# Sequential redesign of a minibinder against a PqqD family protein

The target is a PqqD family protein from *Brevundimonas*, and the sequence used here may be one domain of it. Members of this family are best known as small peptide-binding proteins in the biosynthesis of the cofactor PQQ. The binder is a minibinder of 89 residues. All structures and binding outcomes below are computational predictions, not measurements.

Target sequence: MATWKRRENWVGTEVEDHLVMLDLESGRYISLNDTAAEAWRLLESPVEETALVEAMTKLFAVDPAHCKQSIIQLLDRMVGLQLVEQVA

Starting binder sequence: MSKKKSKKKKSDDEFLLELSEENDPKFDEISKLLRETMPELSKKYGIEPDKDLYQFAFEYMVRRFFPEGESDEEEIMEKTLEALEKKLQ

The two are predicted to dock like this:
Amino acid sequence: MATWKRRENWVGTEVEDHLVMLDLESGRYISLNDTAAEAWRLLESPVEETALVEAMTKLFAVDPAHCKQSIIQLLDRMVGLQLVEQVA
Amino acid sequence: MSKKKSKKKKSDDEFLLELSEENDPKFDEISKLLRETMPELSKKYGIEPDKDLYQFAFEYMVRRFFPEGESDEEEIMEKTLEALEKKLQ
Repeated sequence: MATWKRRENWVGTEVEDHLVMLDLESGRYISLNDTAAEAWRLLESPVEETALVEAMTKLFAVDPAHCKQSIIQLLDRMVGLQLVEQVA
Repeated sequence: MSKKKSKKKKSDDEFLLELSEENDPKFDEISKLLRETMPELSKKYGIEPDKDLYQFAFEYMVRRFFPEGESDEEEIMEKTLEALEKKLQ
């Protein structure tokens, strides 16, 4: 059972239809499309992976298995870029 | 439940979670200006800016560069400091 939270060094704001984020420590910046940005908003507080998948599935009315796989892939990328970390 | 405005229905083909590196060089400039601006605020008021102040400054600077894309580094820094000072008051 994995619980995820944002790392604290990122700030972000919308530019057109994307969320652009800056890492205050490294100066690295990235963008998230509108759907990935919604996952980021749900990560404002620590959230269990299954709860994140459930919320995204309901919000976008998509196939749960597809949503789960997409969220897992996104979280893997976010760990690699130090946007999020697993708690316990 | 908390998303009351409307469901954003997407087909499975339209549901893509995309993360990409931003290529607009103005973000290099924003990162530089933020690194210069926040220490000035710290020095003037003897404070350590918290994340909310960094977030505010970042949002303000982005609004100055987009959608118009115009930048005058000194002016943006001065205006950002002024906005931060008002937020602290």

The site on the target combines strands, helices and loops. One strand region runs from W10 to V15, and another includes V20, L22 and the stretch R28 to L32. Beside them lie the helical residues D34 to A36, M56 and F60, and a longer helical face from H66 to L81. Much of this surface is nonpolar, but E8, R28, D34, D63 and R77 add charge. In the starting design, the binder's N-terminal loop and first strand cover the helical face and pair with the edge at S31 and N33, while its helices rest on the strands.

Each mutant below is built from the best design so far and compared with it.

## 1. K10G, F15M and V62L

The first mutant combines K10G, F15M and V62L, and is expected to hurt binding badly; the starting design stays in place. Binder K10 forms a salt bridge with target D34 and lies against T35 and F60, whereas G10 only grazes A61. F15 fills a pocket lined by T35, M56, F60, V62, H66 and C67; M15 keeps all of these but H66. L62 retains V62's contact with T13 and adds V15. Losing the aromatic ring at position 15 may contribute, but the three substitutions cannot be separated.

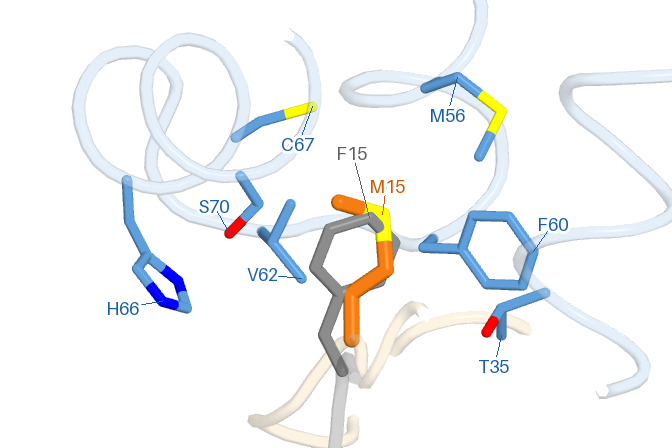
Close-up of F15M, with the old side chain in gray, the new one in orange and target residues, including T35, M56, F60 and C67, in blue. Only one of the repeated predictions is pictured each time, with dashes for its possible hydrogen bonds; the text counts only contacts that most of the models share.

## 2. L16R, F27A and E59D

L16R, F27A and E59D together are expected to reduce affinity, so this mutant is set aside. At position 16 the binder's backbone hydrogen bonds to target N33 and T35 survive the change of side chain. F27 rests on V20 and Y29, but A27 reaches only Y29. D59 stays against T13 and gains a hydrogen bond to it, while K51 elsewhere loses its bond to the backbone of W10. The smaller side chain at position 27 plausibly costs nonpolar contact, though the grouping leaves its share open.

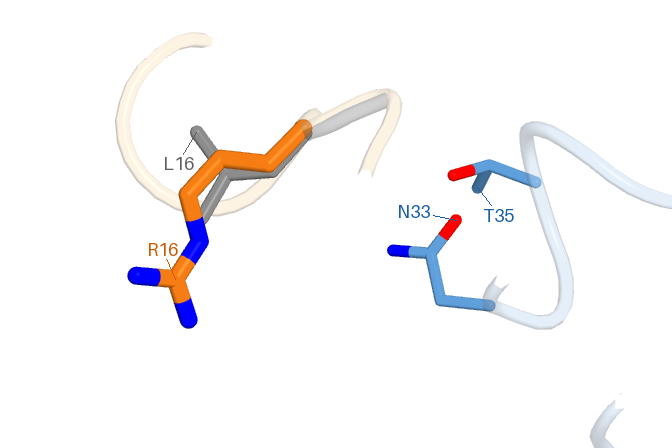
Close-up of L16R, with target residues N33 and T35.

## 3. S31N, L34I and E59L

This mutant carries S31N, L34I and E59L. It is expected to hurt binding by a large margin, and the starting design remains the best design so far. Binder S31 only brushes target L22 and G27; N31 sits more fully against L22 and Y29 and adds a backbone hydrogen bond to Y29. L34 has slight contact with L22 and L24, and I34 keeps only the first. E59 lies against T13, which L59 scarcely meets. These modest shifts do not explain so large a predicted loss.

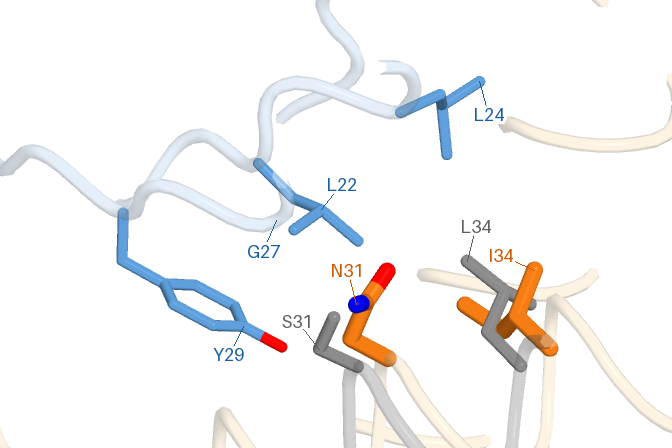
Close-up of S31N and L34I, with target residues L22, L24, G27 and Y29.

## 4. E18D

The single substitution E18D is expected to enhance affinity, and it is carried forward. Position 18 lies in the binder loop beside target N33. Both the glutamate and the aspartate pair with N33 backbone to backbone, form a further backbone hydrogen bond to it and rest against it. The new contacts arise elsewhere: binder S31 bonds to Y29, and F58 now reaches Y29. Aspartate keeps the negative charge on a shorter side chain, which may suit this spot, but the local contacts do not show why.

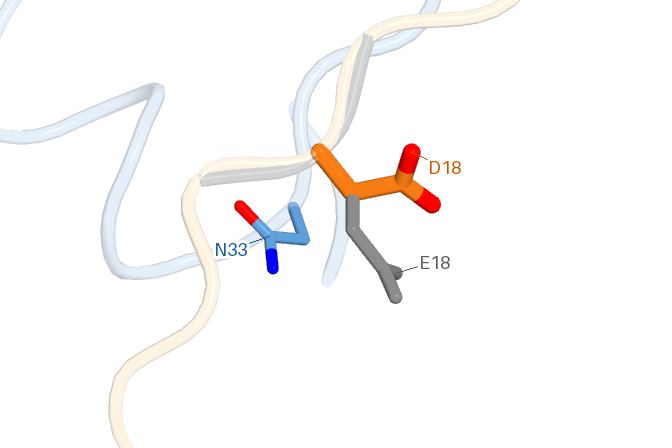
Close-up of E18D, with target residue N33.

## 5. L34A

L34A, made alone, is expected to hurt binding severely, and the best design so far is unchanged. In helix 1, L34 has only marginal contact with target L22, and A34 has none that lasts. Meanwhile Y54 gains V11 and L22, and F58 loses Y29. So little direct contact cannot account for the size of the effect. The lost nonpolar bulk may matter within the binder itself, but the contacts cannot test that.

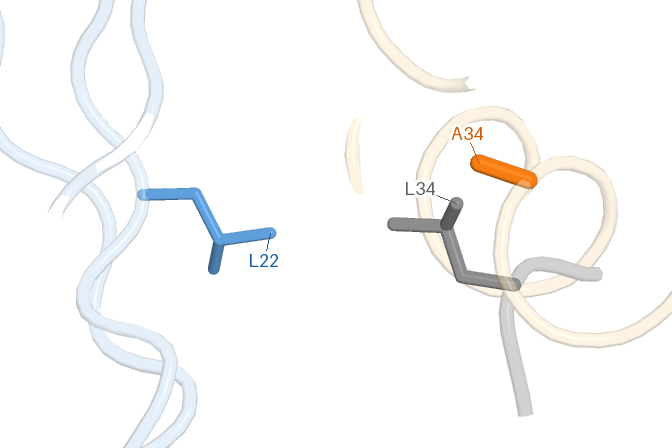
Close-up of L34A, with target residue L22.

## 6. K8L

With K8L the predicted binding gets worse, and the substitution is not kept. K8, in the N-terminal loop, has slight contact with target A61 in the best design so far. L8 instead settles against L59 and F60, and binder E21 gains a salt bridge with R28. On contacts alone this looks like a gain, so they do not explain why the change is expected to hurt.

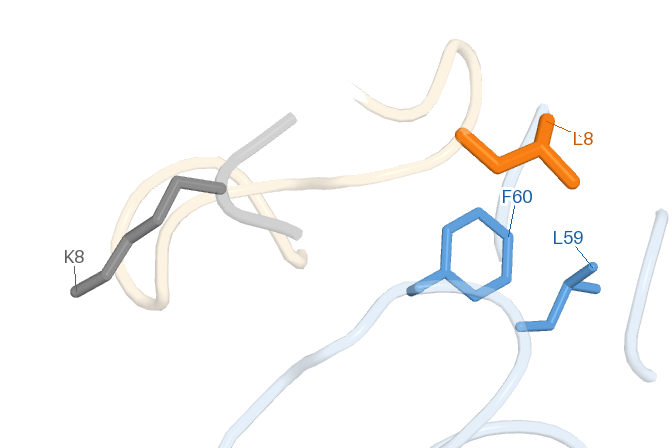
Close-up of K8L, with the old binder laid onto the new pose and target residues L59 and F60.

## 7. S6G, D12E and F66H

Taken together, S6G, D12E and F66H are expected to leave affinity about where it was, and the best design so far is retained. Position 6 has no lasting contact with the target in either form. Binder D12 rests on target H66; E12 hydrogen-bonds to that histidine but brings its negative charge near D63. Binder F66 covers target V15, which its histidine replacement only skims. Elsewhere, D24 and D28 gain bonds to Y29 while E22 loses its pairing there. Such gains and losses may roughly cancel.

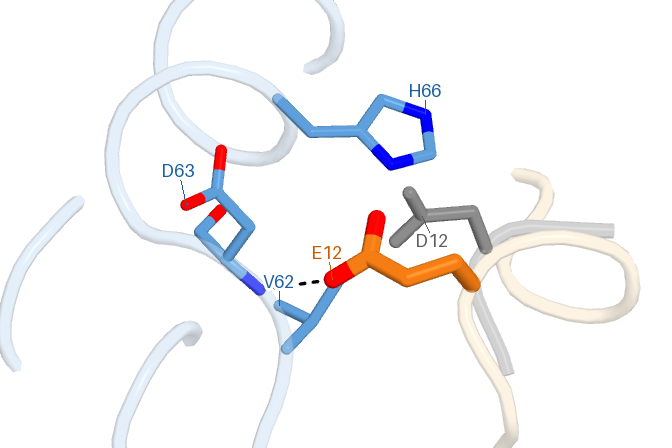
Close-up of D12E, with target residues V62, D63 and H66.

## 8. L17M, I30T and Q55K

The mutant with L17M, I30T and Q55K is expected to bind far less well, and it is dropped. L17 lies against target T35, A36, S70, I71 and L74; M17 keeps them all and adds M56. Position 30 has little contact with Y29 before or after. Q55 rests on V11 and its side chain bonds to the backbone of G12, but K55 keeps only the V11 contact. That missing hydrogen bond may be part of the loss, though three substitutions share it.

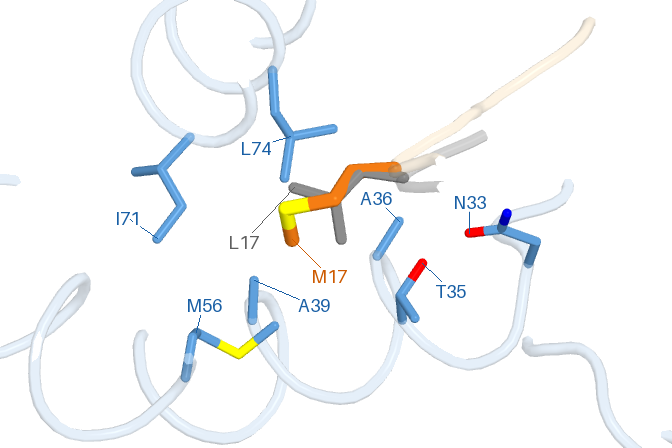
Close-up of L17M, with target residues including T35, A36, M56, I71 and L74.

## 9. S20E, E22L and R35F

S20E, E22L and R35F are introduced together, and the mutant is expected to help binding; all three are carried forward. E20 keeps the backbone pairing with target S31 that S20 had. At position 22 the backbone pairing with Y29 also persists, while the side chain's contact widens from Y29 to V20, Y29 and S31. R35 has no lasting contact, but F35 lies against L24. D18 also gains a salt bridge with R77, and E21 one with R28. The new nonpolar contact between F35 and L24 is one plausible source of the gain, not an isolated one.

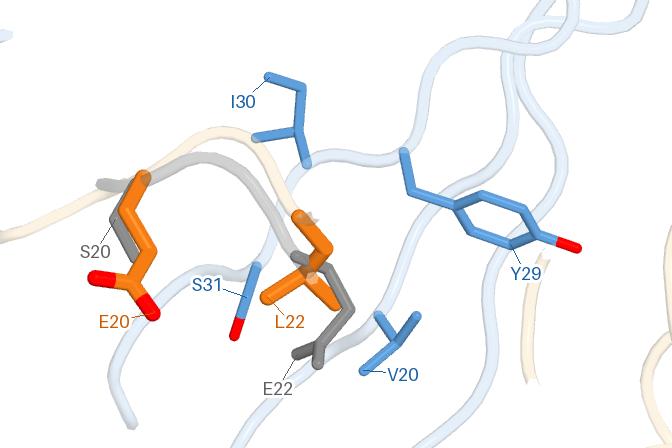
Close-up of E22L and S20E, with target residues V20, Y29, I30 and S31.

## 10. Q55N

Q55N on its own is expected to reduce affinity, and glutamine stays. N55 still touches target V11 and still bonds through its side chain to the backbone of G12. Farther away, the D18 salt bridge with R77 and the F27 contact with V15 disappear, while S31 regains its bond to Y29. Asparagine has the same polar group on a shorter side chain, which may serve this position less well even though the listed contacts remain.

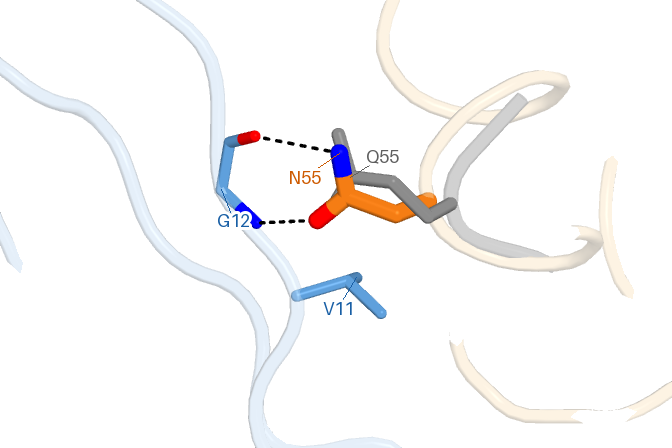
Close-up of Q55N, with target residues V11 and G12.

## 11. L16P, D18E and F58Y

For L16P, D18E and F58Y combined, no real change in affinity is expected, and the best design so far stands. P16 keeps the backbone hydrogen bond to target N33 and adds one to T35. E18 holds N33 as D18 does but loses the salt bridge with R77. Y58 preserves the contacts of F58 with V11, G12, T13, L22 and Y29, and its side chain bonds to the backbone of V20. The added polar contact may offset the lost salt bridge.

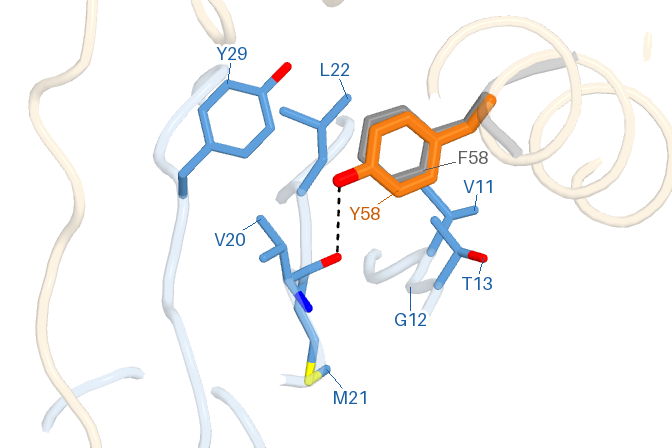
Close-up of F58Y, with target residues including V11, T13, V20, L22 and Y29.

## 12. K8E, L17T and L19M

Another triple mutant, K8E, L17T and L19M, is expected to be about as good as its parent, so nothing is carried forward. K8 now forms a salt bridge with target E38; the negatively charged E8 cannot, and has no lasting contact. T17 keeps T35 and L74 but gives up A36, S70 and I71. L19 touches I30, L32, R77 and L81; M19 trades I30 and L81 for L74, M78 and L83, and retains the backbone bond to R77. Methionine's nonpolar contacts may compensate for losses nearby.

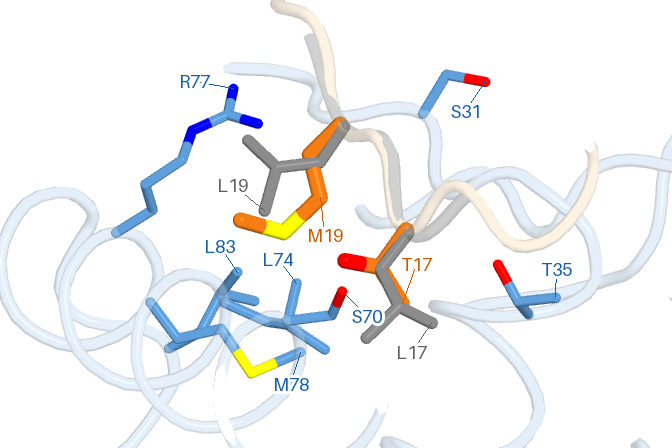
Close-up of L19M and L17T, with target residues including T35, S70, L74, R77 and M78.

## 13. Q55V

Changing only Q55 to valine is expected to hurt binding by a wide margin, and Q55V is rejected. V55 still rests on target V11, but the side-chain hydrogen bond to the backbone of G12 is gone. The binder's salt bridges from D18 to target R77 and from K51 to target E8 are lost as well, against small gains at K9, K10 and L19. Valine's side chain has no polar group to replace the glutamine bond, a likely contributor to the predicted loss.

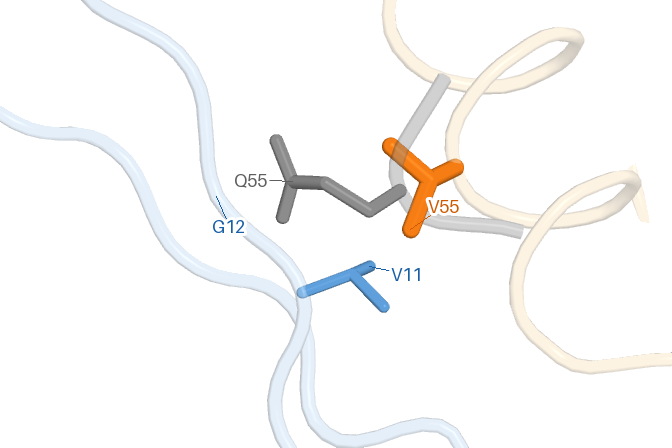
Close-up of Q55V, with target residues V11 and G12.

## 14. K10Y

K10Y is expected to make little difference to affinity, and lysine is kept. K10 has a salt bridge with target D34, a backbone pairing with F60 and contact with the F60 side chain. Y10 retains only the contact with F60. An aromatic ring is well suited to a phenylalanine neighbor, which may make up for the lost charge pair.

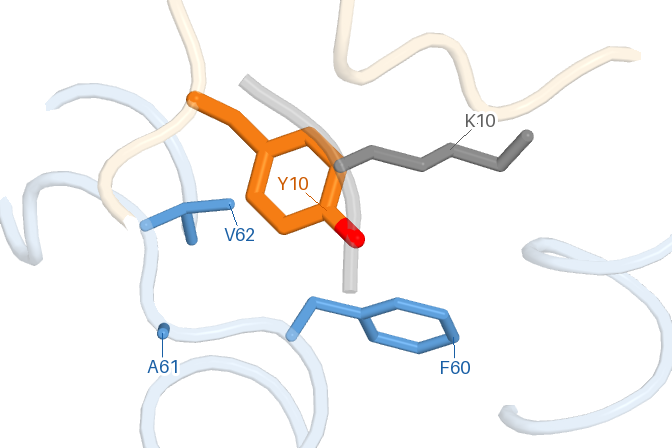
Close-up of K10Y, with the old binder laid onto the new pose and target residues F60, A61 and V62.

## 15. E20D, L22E and F27L

With E20D, L22E and F27L in one mutant, predicted affinity holds about level, and the best design so far does not change. D20 keeps the backbone pairing with target S31. E22 loses the contacts of L22 with V20 and S31 and its pairing with Y29, leaving only a faint touch on Y29. L27 stays against V20 and Y29 but loses V15 and a backbone bond to Y29. E21 gains a salt bridge with R77 as D18 loses its own, an exchange that may soften the other losses.

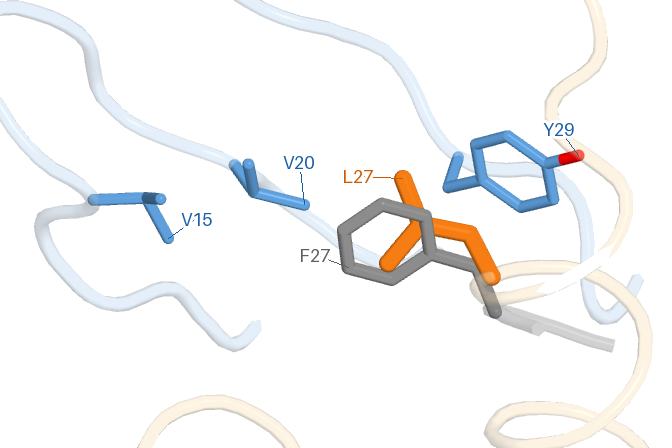
Close-up of F27L, with target residues V15, V20 and Y29.

## 16. K10W, F15M and K51S

The combination of K10W, F15M and K51S is expected to hurt binding greatly, and all three are discarded. W10 lies against target F60 and V62 but gives up the salt bridge with D34 and the backbone pairing with F60. F15 fills its pocket from T35 to S70, whereas M15 has only a trace of contact with S70. K51 bonds to the backbones of target E8 and W10 and forms a salt bridge with E8; S51 has no lasting contact. Serine is short and uncharged, so it cannot replace that salt bridge, but the shares of the three remain unresolved.

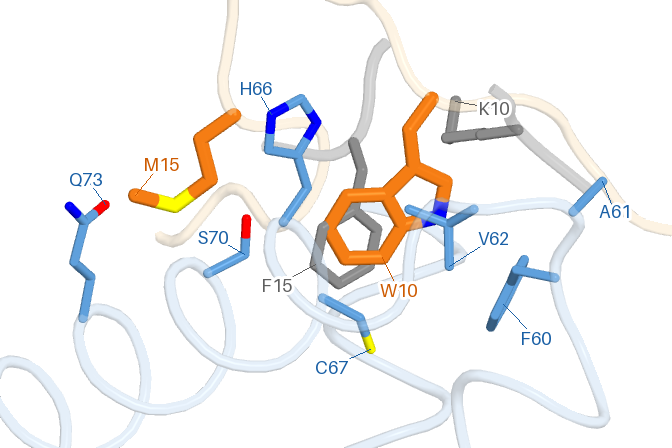
Close-up of F15M and K10W, with the old binder laid onto the new pose and target residues including F60, V62, H66, C67 and S70.

## 17. K4R

K4R is expected to have almost no effect on affinity, and K4 stays. Near the binder's N-terminus, neither side chain has lasting contact with the target, and both are positively charged. The one listed gain is K9 resting on A61. A like-for-like charge away from the interface fits a flat outcome.

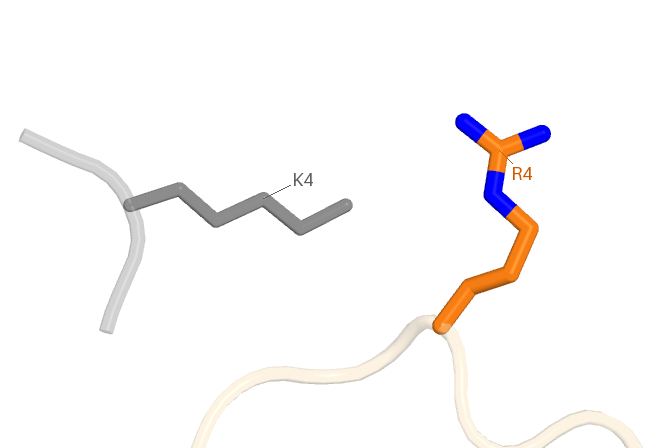
Close-up of K4R, with the old binder laid onto the new pose and no target residue close enough to be drawn.

## 18. D12N, L17P and F66L

D12N, L17P and F66L together are expected to enhance affinity, and all three are carried forward. D12 touches target V62 and D63 and bonds to the backbone of D63; N12 turns to H66, with a backbone hydrogen bond and further contact. P17 keeps T35, A36, S70 and L74, losing only I71. L66 covers V15 as F66 does. F15 also gains a backbone bond to H66. Removing a negative charge near D63 may help, though the gain belongs to the group.

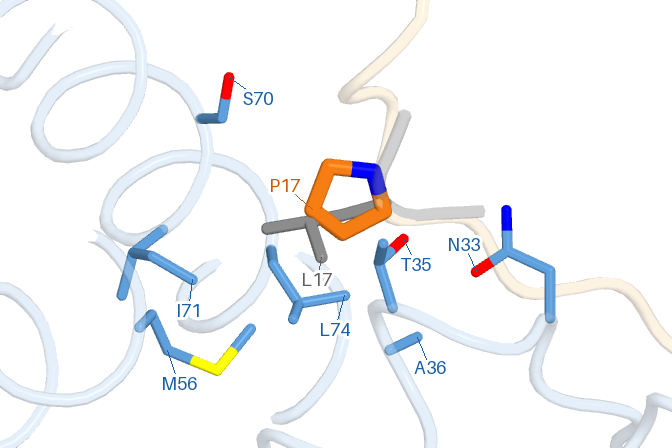
Close-up of L17P, with target residues including T35, A36, S70, I71 and L74.

## The resulting design

The best design overall is the mutant from section 18, which combines D12N, L17P, E18D, S20E, E22L, R35F and F66L. It is expected to bind far better than the starting design, and its interface is modelled with confidence.

Final binder sequence: MSKKKSKKKKSNDEFLPDLEELNDPKFDEISKLLFETMPELSKKYGIEPDKDLYQFAFEYMVRRFLPEGESDEEEIMEKTLEALEKKLQ

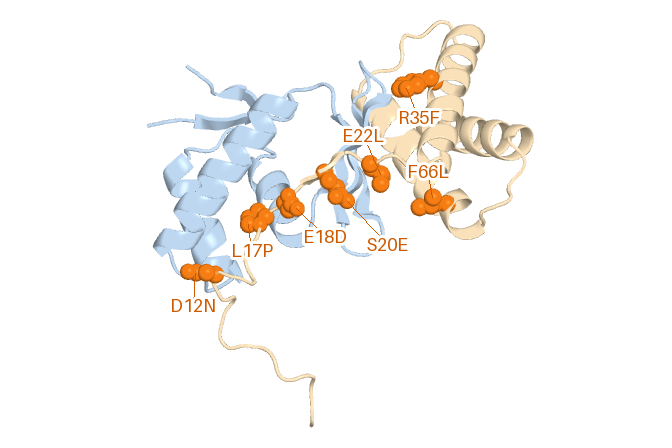
The whole final complex, with the target in pale blue, the binder in pale orange and the side chains that differ from the start as orange spheres.

## What this target wants from a binder

The predictions favor glutamine at position 55 most clearly. Asparagine and valine each lower predicted affinity alone, and lysine appears in a mutant with a large loss. A side chain that reaches V11 and bonds to the backbone of G12 seems right here, and a purely nonpolar one is best avoided. L34 also deserves protection: alanine alone is costly, although contacts with the target do not show why.

The pocket around T35, M56, F60 and C67 appears to want the aromatic ring of F15. Methionine occurs there in two mutants with large predicted losses, but never alone. K51, which pairs with target E8, is worth keeping on thinner evidence, a single grouped loss.

Along the edge strand, backbone pairing with S31 and N33 tolerates varied side chains. Aspartate at 18 improves on glutamate when tested alone and can also reach R77, yet a later group that restores glutamate is neutral. Nonpolar side chains at 22 and 35 arrive in a favorable group, but a group returning glutamate to 22 is also neutral, so that preference is weak. At 27, a large nonpolar side chain looks safer than alanine, though neither replacement is tested alone.

Other positions are more forgiving. Position 10 accepts tyrosine, though glycine and tryptophan there sit in losing groups. Position 58 accepts tyrosine within a neutral group, and 17 accepts threonine or proline in groups that do not lose. Near D63, the neutral asparagine at 12 belongs to a favorable group, while glutamate brings no predicted gain, so negative charge has little to recommend it. Finally, more contact is not always better: K8L gains nonpolar neighbors and is still expected to reduce affinity.